Student: The target is a GH15-like domain-containing protein from Acidobacteriota, possibly one domain of it: MCWTALDRLLALSEKGMLAGVPREWFTTERERIRKQIQARGWNEKIQSYVSTLDGDQVDASLLRIPWYGFEPANSNRMQRTYQRICEKLGSDSLLFRYPAQPAEGAFGICSFWGVEHLAIGGGTAKQAHQRFQQLLHYQNDVGLFAEEIDPKTGDALGNFPQAFTHVGLISAAFSLQERDRQQAPPASKTGEDVRSAGQEARA
The starting binder is a 70-residue minibinder: FYFSFEVFKDDNGDFTIVFSFEDEDGNDFDFELRIFRDKDGRFDFSTFFTGDGDDPEDFLLFLELLLDFF

Folding the sequences together gives this model.
Amino acid sequence: MCWTALDRLLALSEKGMLAGVPREWFTTERERIRKQIQARGWNEKIQSYVSTLDGDQVDASLLRIPWYGFEPANSNRMQRTYQRICEKLGSDSLLFRYPAQPAEGAFGICSFWGVEHLAIGGGTAKQAHQRFQQLLHYQNDVGLFAEEIDPKTGDALGNFPQAFTHVGLISAAFSLQERDRQQAPPASKTGEDVRSAGQEARA
Amino acid sequence: FYFSFEVFKDDNGDFTIVFSFEDEDGNDFDFELRIFRDKDGRFDFSTFFTGDGDDPEDFLLFLELLLDFF
Repeated sequence: MCWTALDRLLALSEKGMLAGVPREWFTTERERIRKQIQARGWNEKIQSYVSTLDGDQVDASLLRIPWYGFEPANSNRMQRTYQRICEKLGSDSLLFRYPAQPAEGAFGICSFWGVEHLAIGGGTAKQAHQRFQQLLHYQNDVGLFAEEIDPKTGDALGNFPQAFTHVGLISAAFSLQERDRQQAPPASKTGEDVRSAGQEARA
Repeated sequence: FYFSFEVFKDDNGDFTIVFSFEDEDGNDFDFELRIFRDKDGRFDFSTFFTGDGDDPEDFLLFLELLLDFF
């Protein structure tokens, strides 16, 4: 969060969209936070980023690290983090947010984060499409997705329908289409996919 | 900003989700996601994006803001 806020303010300042930004102070603070996350947010024993500094637990929200542009999705650390999340939090194509809780199912939005991670560089386009295709089976008979899904039964749990699950669905679909477009010959001037280009530039 | 989505069922029984949003400046964006079965029975999808201008940065910023509330 804090790294992302500073990074976005500095990017807007560089584009001339903000005035009066103390760029040197924000740049210094952004780099201080980066160093803390790199040193204390990585656990050498489990070979993964972790949900708390100096911790040992994974959280599906760690897949937001490349999405925010902190580190590329294809980095060694993120490939290992993705592997650990799938091992600890995965059931087929579904992802739990945390290590299992008694009353919770896998979260739809977290599961679509798994697809999006592959799409933005964490895997091949084929892997991302295959995982997305598997998740589309959880669409119900009126075309909607629930907040949580019981991985054993496929039953909808939690709020239904849930807006954030559908935002995750749309973001994953958008990232898949942008991944496929980048593999085609370059189109003439449109805005670039900021997340894909920004991730490579920011790493 | 405002966002909404609607689900439409076509004559084949396939669903289209239209995700619509409008920022405070009145810029409108629509993202259509059609989910269907291919001839092998596997799920597949197609998308159609329309908006004020062709800049996906505004759409990405909108998604970022929404996802921060989770």
What does the site look like?

Tutor: It is mostly helical. Target residues Val167, Leu169, Ile170, Ala173 and Phe174 form a greasy stretch. To one side lie target Trp67, Tyr68 and Trp113, with the charged Arg8, Arg64 and Glu116 nearby; to the other, a loop runs from Gln139 to Phe145. The binder covers this with four strands and a helix that ends near its C-terminus. Everything here about structure or binding, gains and losses included, is computed, and nothing has been measured.

Student: The first trial changes three helix residues of the binder, Glu57Arg + Glu64Ile + Asp68Phe. What is the net effect on binding?

Tutor: A net loss in predicted binding, so the parent sequence stays as it is. In the parent, binder Glu57 pairs with target Lys15, Glu64 pairs with target Arg8 and lies against Trp67 and Tyr68, and Asp68 hydrogen-bonds to Tyr68. The model can't place the new side chains reliably. One likely problem is that Arg57 brings a positive charge towards Lys15, but the trial doesn't separate the three substitutions.

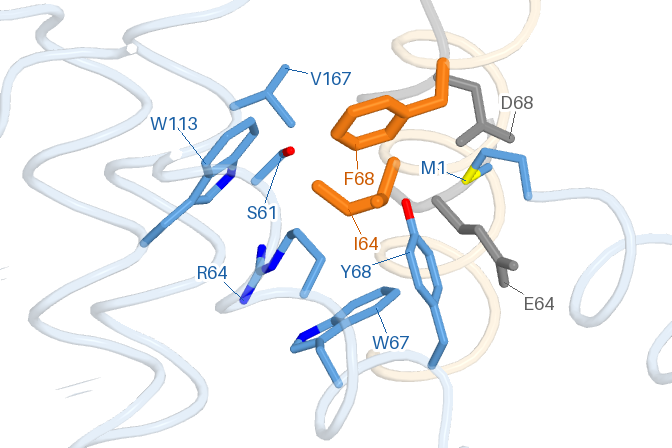
Close-up of Glu64Ile and Asp68Phe near target Arg64, Trp67 and Tyr68, with old side chains gray, new ones orange and the target's residues blue. Here and below, any dashes link polar atoms that lie close in one sampled model; a bond that most other predictions lack is treated as absent in the text.

Student: Is Leu33Phe + Phe45Tyr, on strands 3 and 4, tolerated without loss of affinity?

Tutor: No, predicted affinity is lost, and the parent sequence is kept. Binder Leu33 sits against target Leu169 and Ala173, while Phe45 fills a pocket lined by His129, Phe132, Ala173 and Leu176. Again the new arrangement is not modelled with confidence. Perhaps tyrosine's hydroxyl suits that mostly nonpolar pocket poorly, though Leu33Phe could equally be at fault.

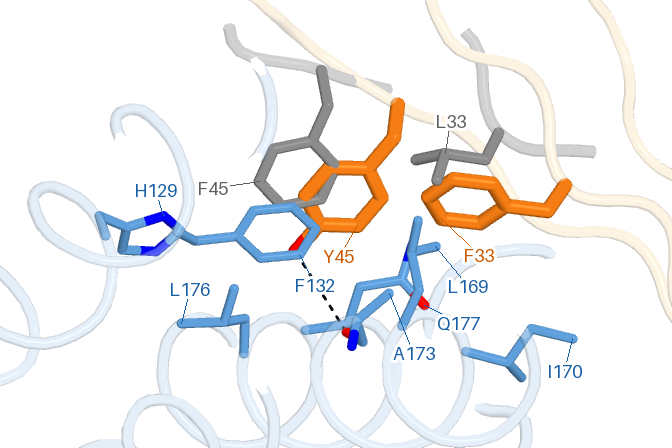
Close-up of Leu33Phe and Phe45Tyr near target Phe132, Leu169, Ala173 and Leu176.

Student: Thr47Leu, on strand 4, is paired with Leu67Gln, on the helix. A gain or a loss for binding, in your view?

Tutor: Seemingly a gain, and a large one by prediction; both substitutions enter the parent sequence. Thr47 touches only target Gln177, whereas Leu47 also covers Ala173 and Phe174, and its backbone hydrogen-bonds to Gln177. Gln67 leaves Arg64 and Trp67 but keeps Ile109 and Val167, adding hydrogen bonds to Trp113 and Ser171. Leucine's extra nonpolar surface probably suits Phe174. The whole pose shifts too, so the credit can't be divided.

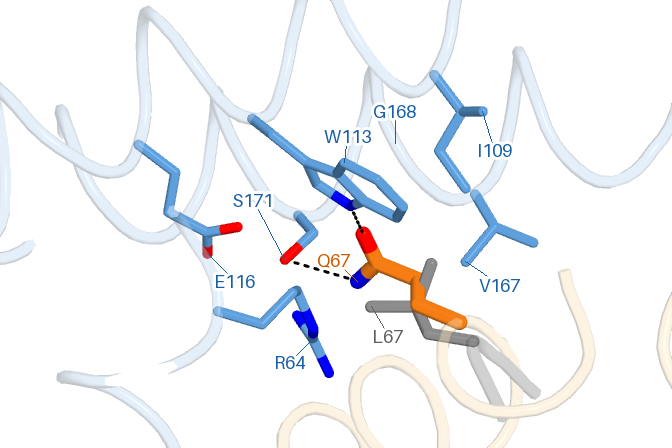
Close-up of Leu67Gln near target Ile109, Trp113, Val167 and Ser171.

Student: Does Glu64His + Leu65His + Phe69Met, all on the helix, leave the target bound more firmly than the parent sequence does?

Tutor: Yes, more firmly, by prediction, and all three are carried forward. His64 stays on target Trp67, reaches Tyr68 and hydrogen-bonds to Glu116. His65 hydrogen-bonds to Arg8, where Leu65 had no steady partner. Met69 keeps the contact with Phe164. Removing a negative charge from beside Glu116 may help, but no substitution is tested alone.

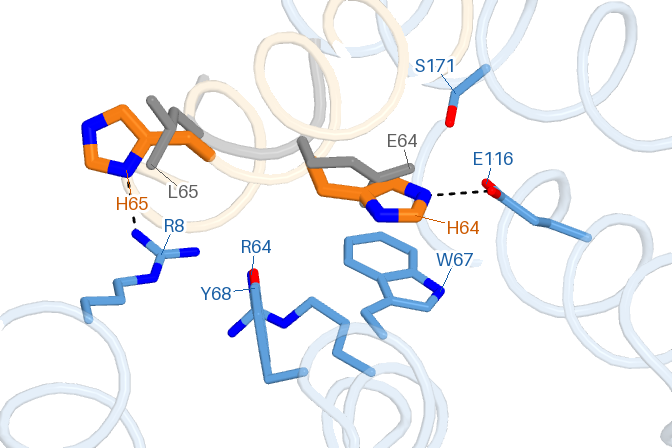
Close-up of Glu64His and Leu65His near target Arg8, Trp67, Tyr68 and Glu116.

Student: What is the net effect of Val7Leu + Phe45Met, on strands 1 and 4?

Tutor: A net loss in predicted binding, and a large one; the parent sequence is unchanged. Leu7 keeps target Gly143 and Leu144 and adds His166. Met45 holds Phe132, Ala173 and Leu176 but drops His129, and binder Phe3 comes away from Ala163 and Val167. Methionine lacks the flat ring that phenylalanine offers His129, which may matter. Val7Leu shares the suspicion.

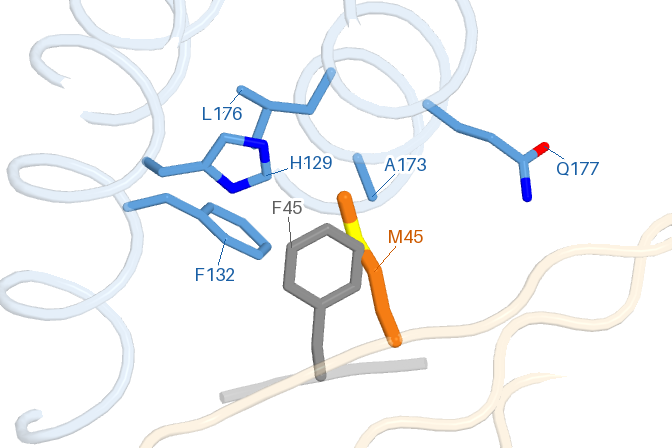
Close-up of Phe45Met near target His129, Phe132, Ala173 and Leu176.

Student: Is Phe15Asn + Ile35Leu + Gln67Met, spread over strands 2 and 3 and the helix, tolerated?

Tutor: Yes, tolerated, with predicted affinity about unchanged; none is adopted. Asn15 gives up some packing but hydrogen-bonds to target Gln139 and the backbone of Asp141. Leu35 keeps Leu136 and loses Gln139 and Phe145. Met67 loses the hydrogen bonds to Trp113 and Ser171, yet rests against Ile109, Trp113 and Val167. Polar and nonpolar contacts gained and lost may roughly cancel.

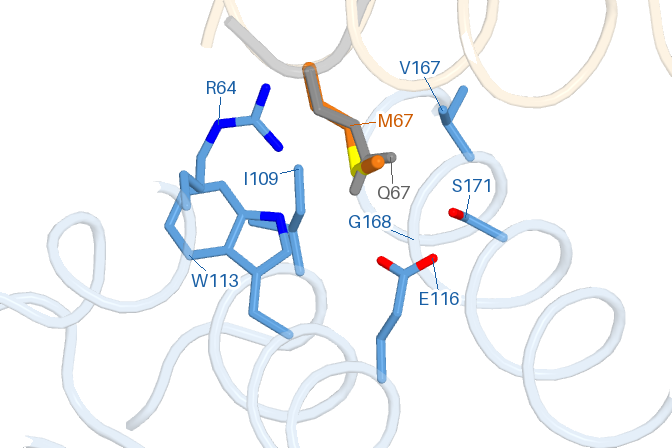
Close-up of Gln67Met near target Ile109, Trp113, Val167 and Ser171.

Student: Phe19Leu, on strand 2, is a single substitution. Gain or loss?

Tutor: Seemingly a gain in predicted binding, and Leu19 joins the parent sequence. Phe19 lies against target His166 and Ile170; Leu19 keeps Ile170 and exchanges His166 for Val167. A branched aliphatic side chain probably matches those two aliphatic neighbors well. Because nothing else changes, this gain belongs to position 19.

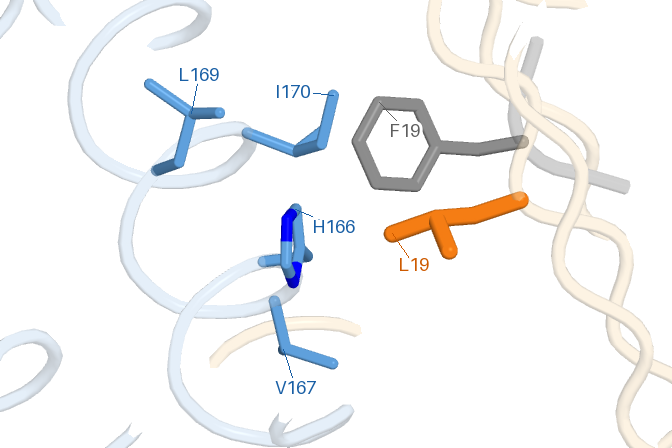
Close-up of Phe19Leu near target His166, Val167 and Ile170.

Student: Does Ser46Thr + Leu60Lys, on strand 4 and the helix, make the target bound more firmly?

Tutor: No, just as firmly, by prediction, so the parent sequence stands. Residue 46 only grazes target Gln177 with either side chain. Lys60 still covers Phe174, probably through the nonpolar part of its long chain. Small contacts to Glu178 and Glu116 elsewhere disappear without visible cost.

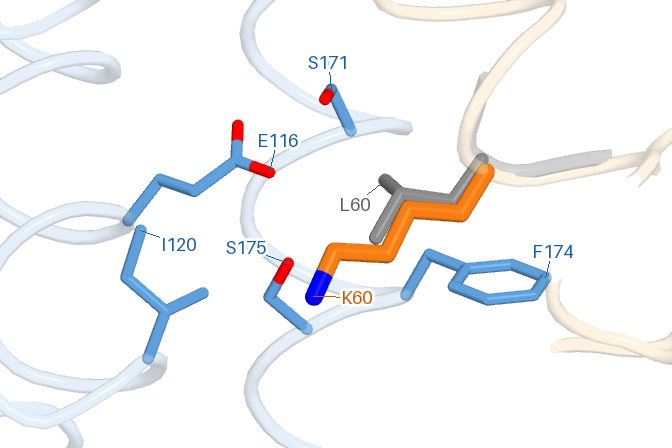
Close-up of Leu60Lys near target Glu116, Ser171 and Phe174.

Student: What is the net effect of Phe43Tyr + Asp68Ser + Met69His, on strand 4 and the helix?

Tutor: No net effect is predicted, and the parent sequence is kept. Tyr43 retains the backbone hydrogen bond to target Gln133 and the contacts with Leu136 and His137. His69 stays against Phe164. Ser68, though, gives up a salt bridge with Arg64 and a hydrogen bond to Tyr68, and the contacts don't explain why that costs nothing.

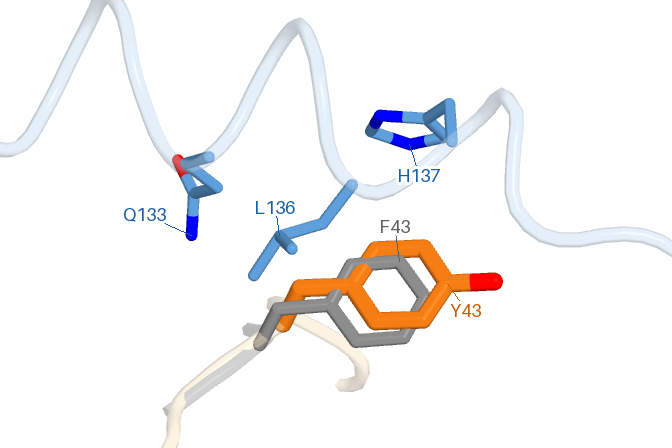
Close-up of Phe43Tyr near target Gln133, Leu136 and His137.

Student: Is Ile35Glu + Phe70Tyr, on strand 3 and at the C-terminus, tolerated?

Tutor: No, much predicted affinity is lost, and neither is adopted. Ile35 nestles against target Leu136 and Phe145; Glu35 leaves both for a hydrogen bond to Gln139. Tyr70 gains a hydrogen bond to Glu147 but loses Trp113 and its backbone bond to Arg97. The pose shifts as well. A charge facing nonpolar Leu136 and Phe145 is a plausible cause, but Phe70Tyr isn't cleared.

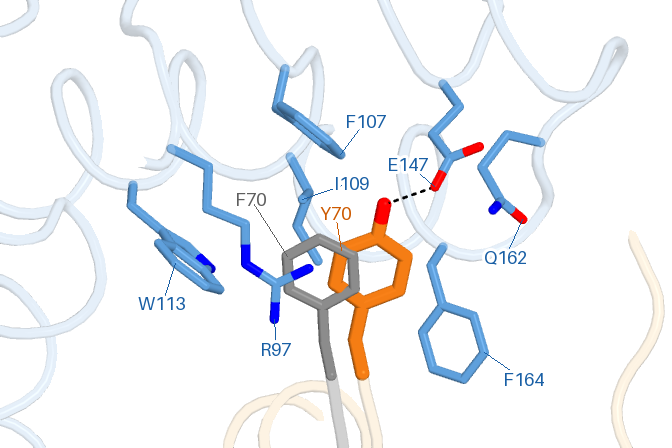
Close-up of Phe70Tyr near target Arg97, Trp113, Glu147 and Phe164.

Student: Phe15Asn + Phe43Tyr + Pro56Met covers strands 2 and 4 and the start of the helix. Gain or loss?

Tutor: Seemingly a large loss, by prediction, so the parent sequence remains. Asn15 hydrogen-bonds to target Gln139 and keeps Val142 and Gly143. Tyr43 holds its earlier contacts and adds Gln139. Met56 stays on Phe174 but loses Glu178, and binder Leu33 leaves Ala173. These modest changes don't really account for so large a drop.

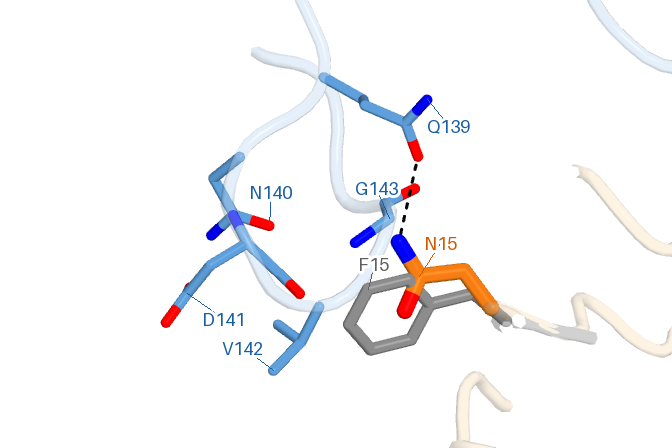
Close-up of Phe15Asn near target Gln139, Asp141, Val142 and Gly143.

Student: Does Phe15Asn + Ile17Thr + Pro56Met, with two changes on strand 2 and one on the helix, hold the target more firmly?

Tutor: No, less firmly, by prediction, and nothing is carried forward. Thr17 has only a faint hold on target His166, where Ile17 rests properly, and Met56 again loses Glu178. The pose shifts too. Threonine is smaller and more polar than isoleucine, which may weaken that spot, but the three substitutions aren't separated.

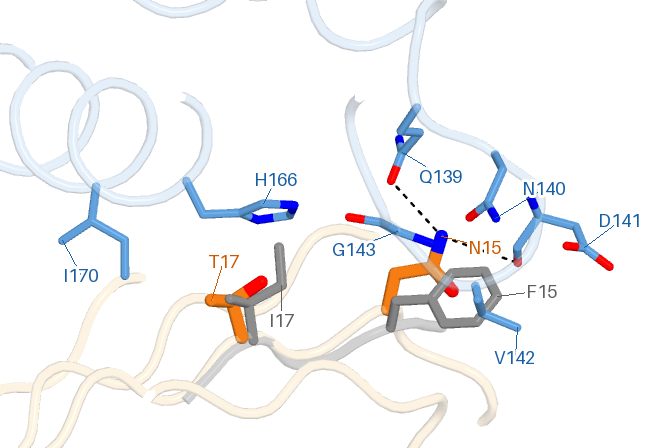
Close-up of Phe15Asn and Ile17Thr near target Gln139, Asp141, His166 and Ile170.

Student: What is the net effect of Met69His alone, near the helix end?

Tutor: No net effect on predicted binding; methionine stays in the parent sequence. Met69 touches target Phe164, while His69 has no steady partner. That contact therefore seems to contribute little.

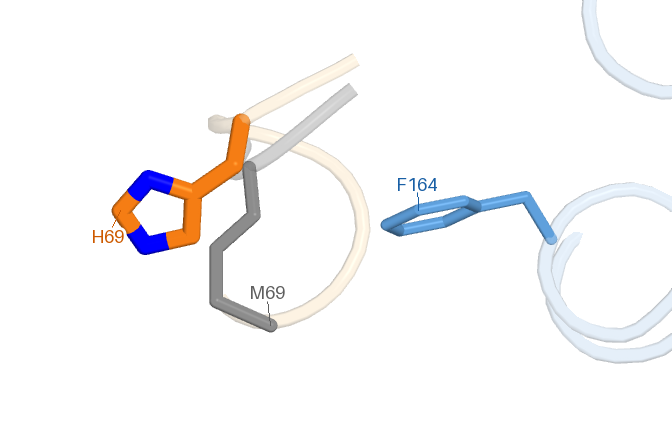
Close-up of Met69His near target Phe164.

Student: Is Phe43Tyr + Ser46Thr + Leu66Val, on strand 4 and the helix, tolerated?

Tutor: Yes, with predicted affinity about unchanged, and the parent sequence stands. Tyr43 keeps target Gln133, Leu136 and His137, Thr46 remains peripheral, and Val66 still meets Val167. All three are conservative changes in size or polarity, which probably explains the calm result.

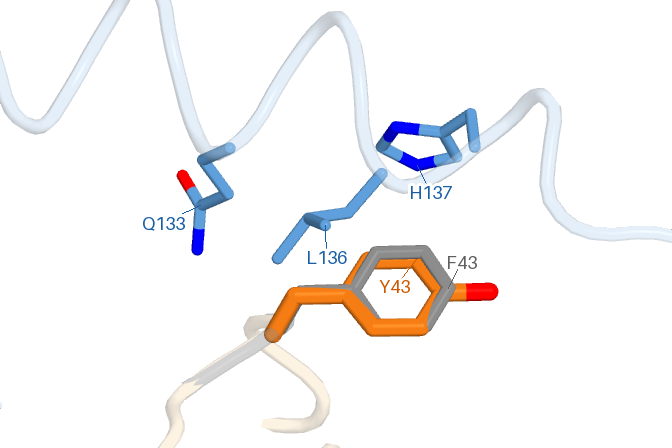
Close-up of Phe43Tyr near target Gln133, Leu136 and His137.

Student: And Phe15Asn by itself, on strand 2: gain or loss?

Tutor: Seemingly neither; a wash by prediction, so Phe15 is kept. Asn15 trades packing on target Gln139 and Asp141 for hydrogen bonds to Gln139 and the backbone of Asp141, still touching Val142 and Gly143. Those bonds probably offset the lost nonpolar surface. This also makes Phe15Asn alone an unlikely cause of the two losses it shared with Pro56Met.

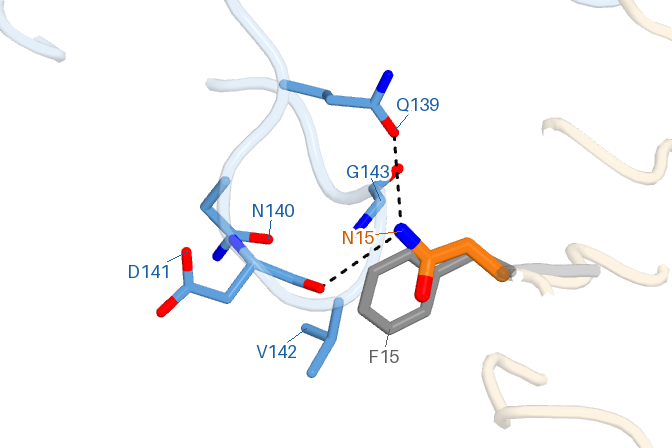
Close-up of Phe15Asn near target Gln139, Asp141, Val142 and Gly143.

Student: Which design is best overall?

Tutor: The parent sequence after Phe19Leu, which also carries Thr47Leu, Glu64His, Leu65His, Leu67Gln and Phe69Met. It is predicted to bind far better than the start: FYFSFEVFKDDNGDFTIVLSFEDEDGNDFDFELRIFRDKDGRFDFSLFFTGDGDDPEDFLLFLHHLQDMF

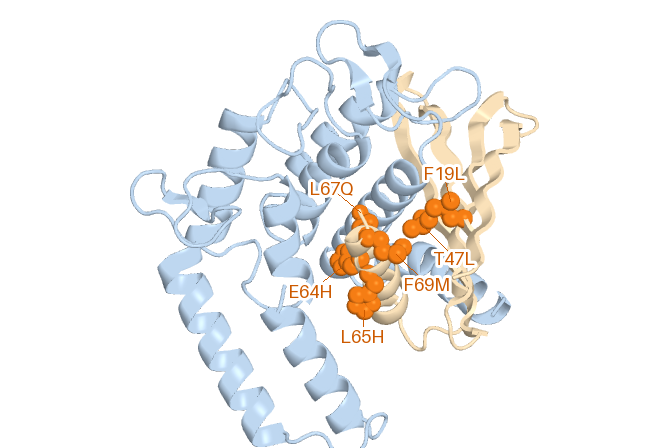
The whole final complex, with the target pale blue, the binder pale orange and the side chains that differ from the start shown as orange spheres.

Student: What does this target want from a binder?

Tutor: The predictions favor a nonpolar strand face over the target's greasy helices. Leucine at 19 is the best-supported choice, since it was tested alone. Leu47 looks useful over Phe174, though it arrived with Gln67. Keep phenylalanine at 45, because tyrosine and methionine both appear in losing combinations. Position 35 wants an aliphatic side chain: leucine is absorbed there, while glutamate belongs to a heavy loss.

On the helix, polar side chains suit the rim. His64 and His65 can address target Glu116 and Arg8, though their gain is shared with Met69. Gln67 bonds to Trp113 and Ser171, yet methionine there is absorbed too, so those bonds may not be essential. Avoid arginine at 57, facing Lys15, and be wary of replacing Pro56 or Phe70; the evidence for all three comes from combinations.

Elsewhere there is freedom. Position 15 accepts phenylalanine or asparagine, and 69 methionine or histidine. Tyrosine at 43 and lysine at 60 also look acceptable, judged only from combinations.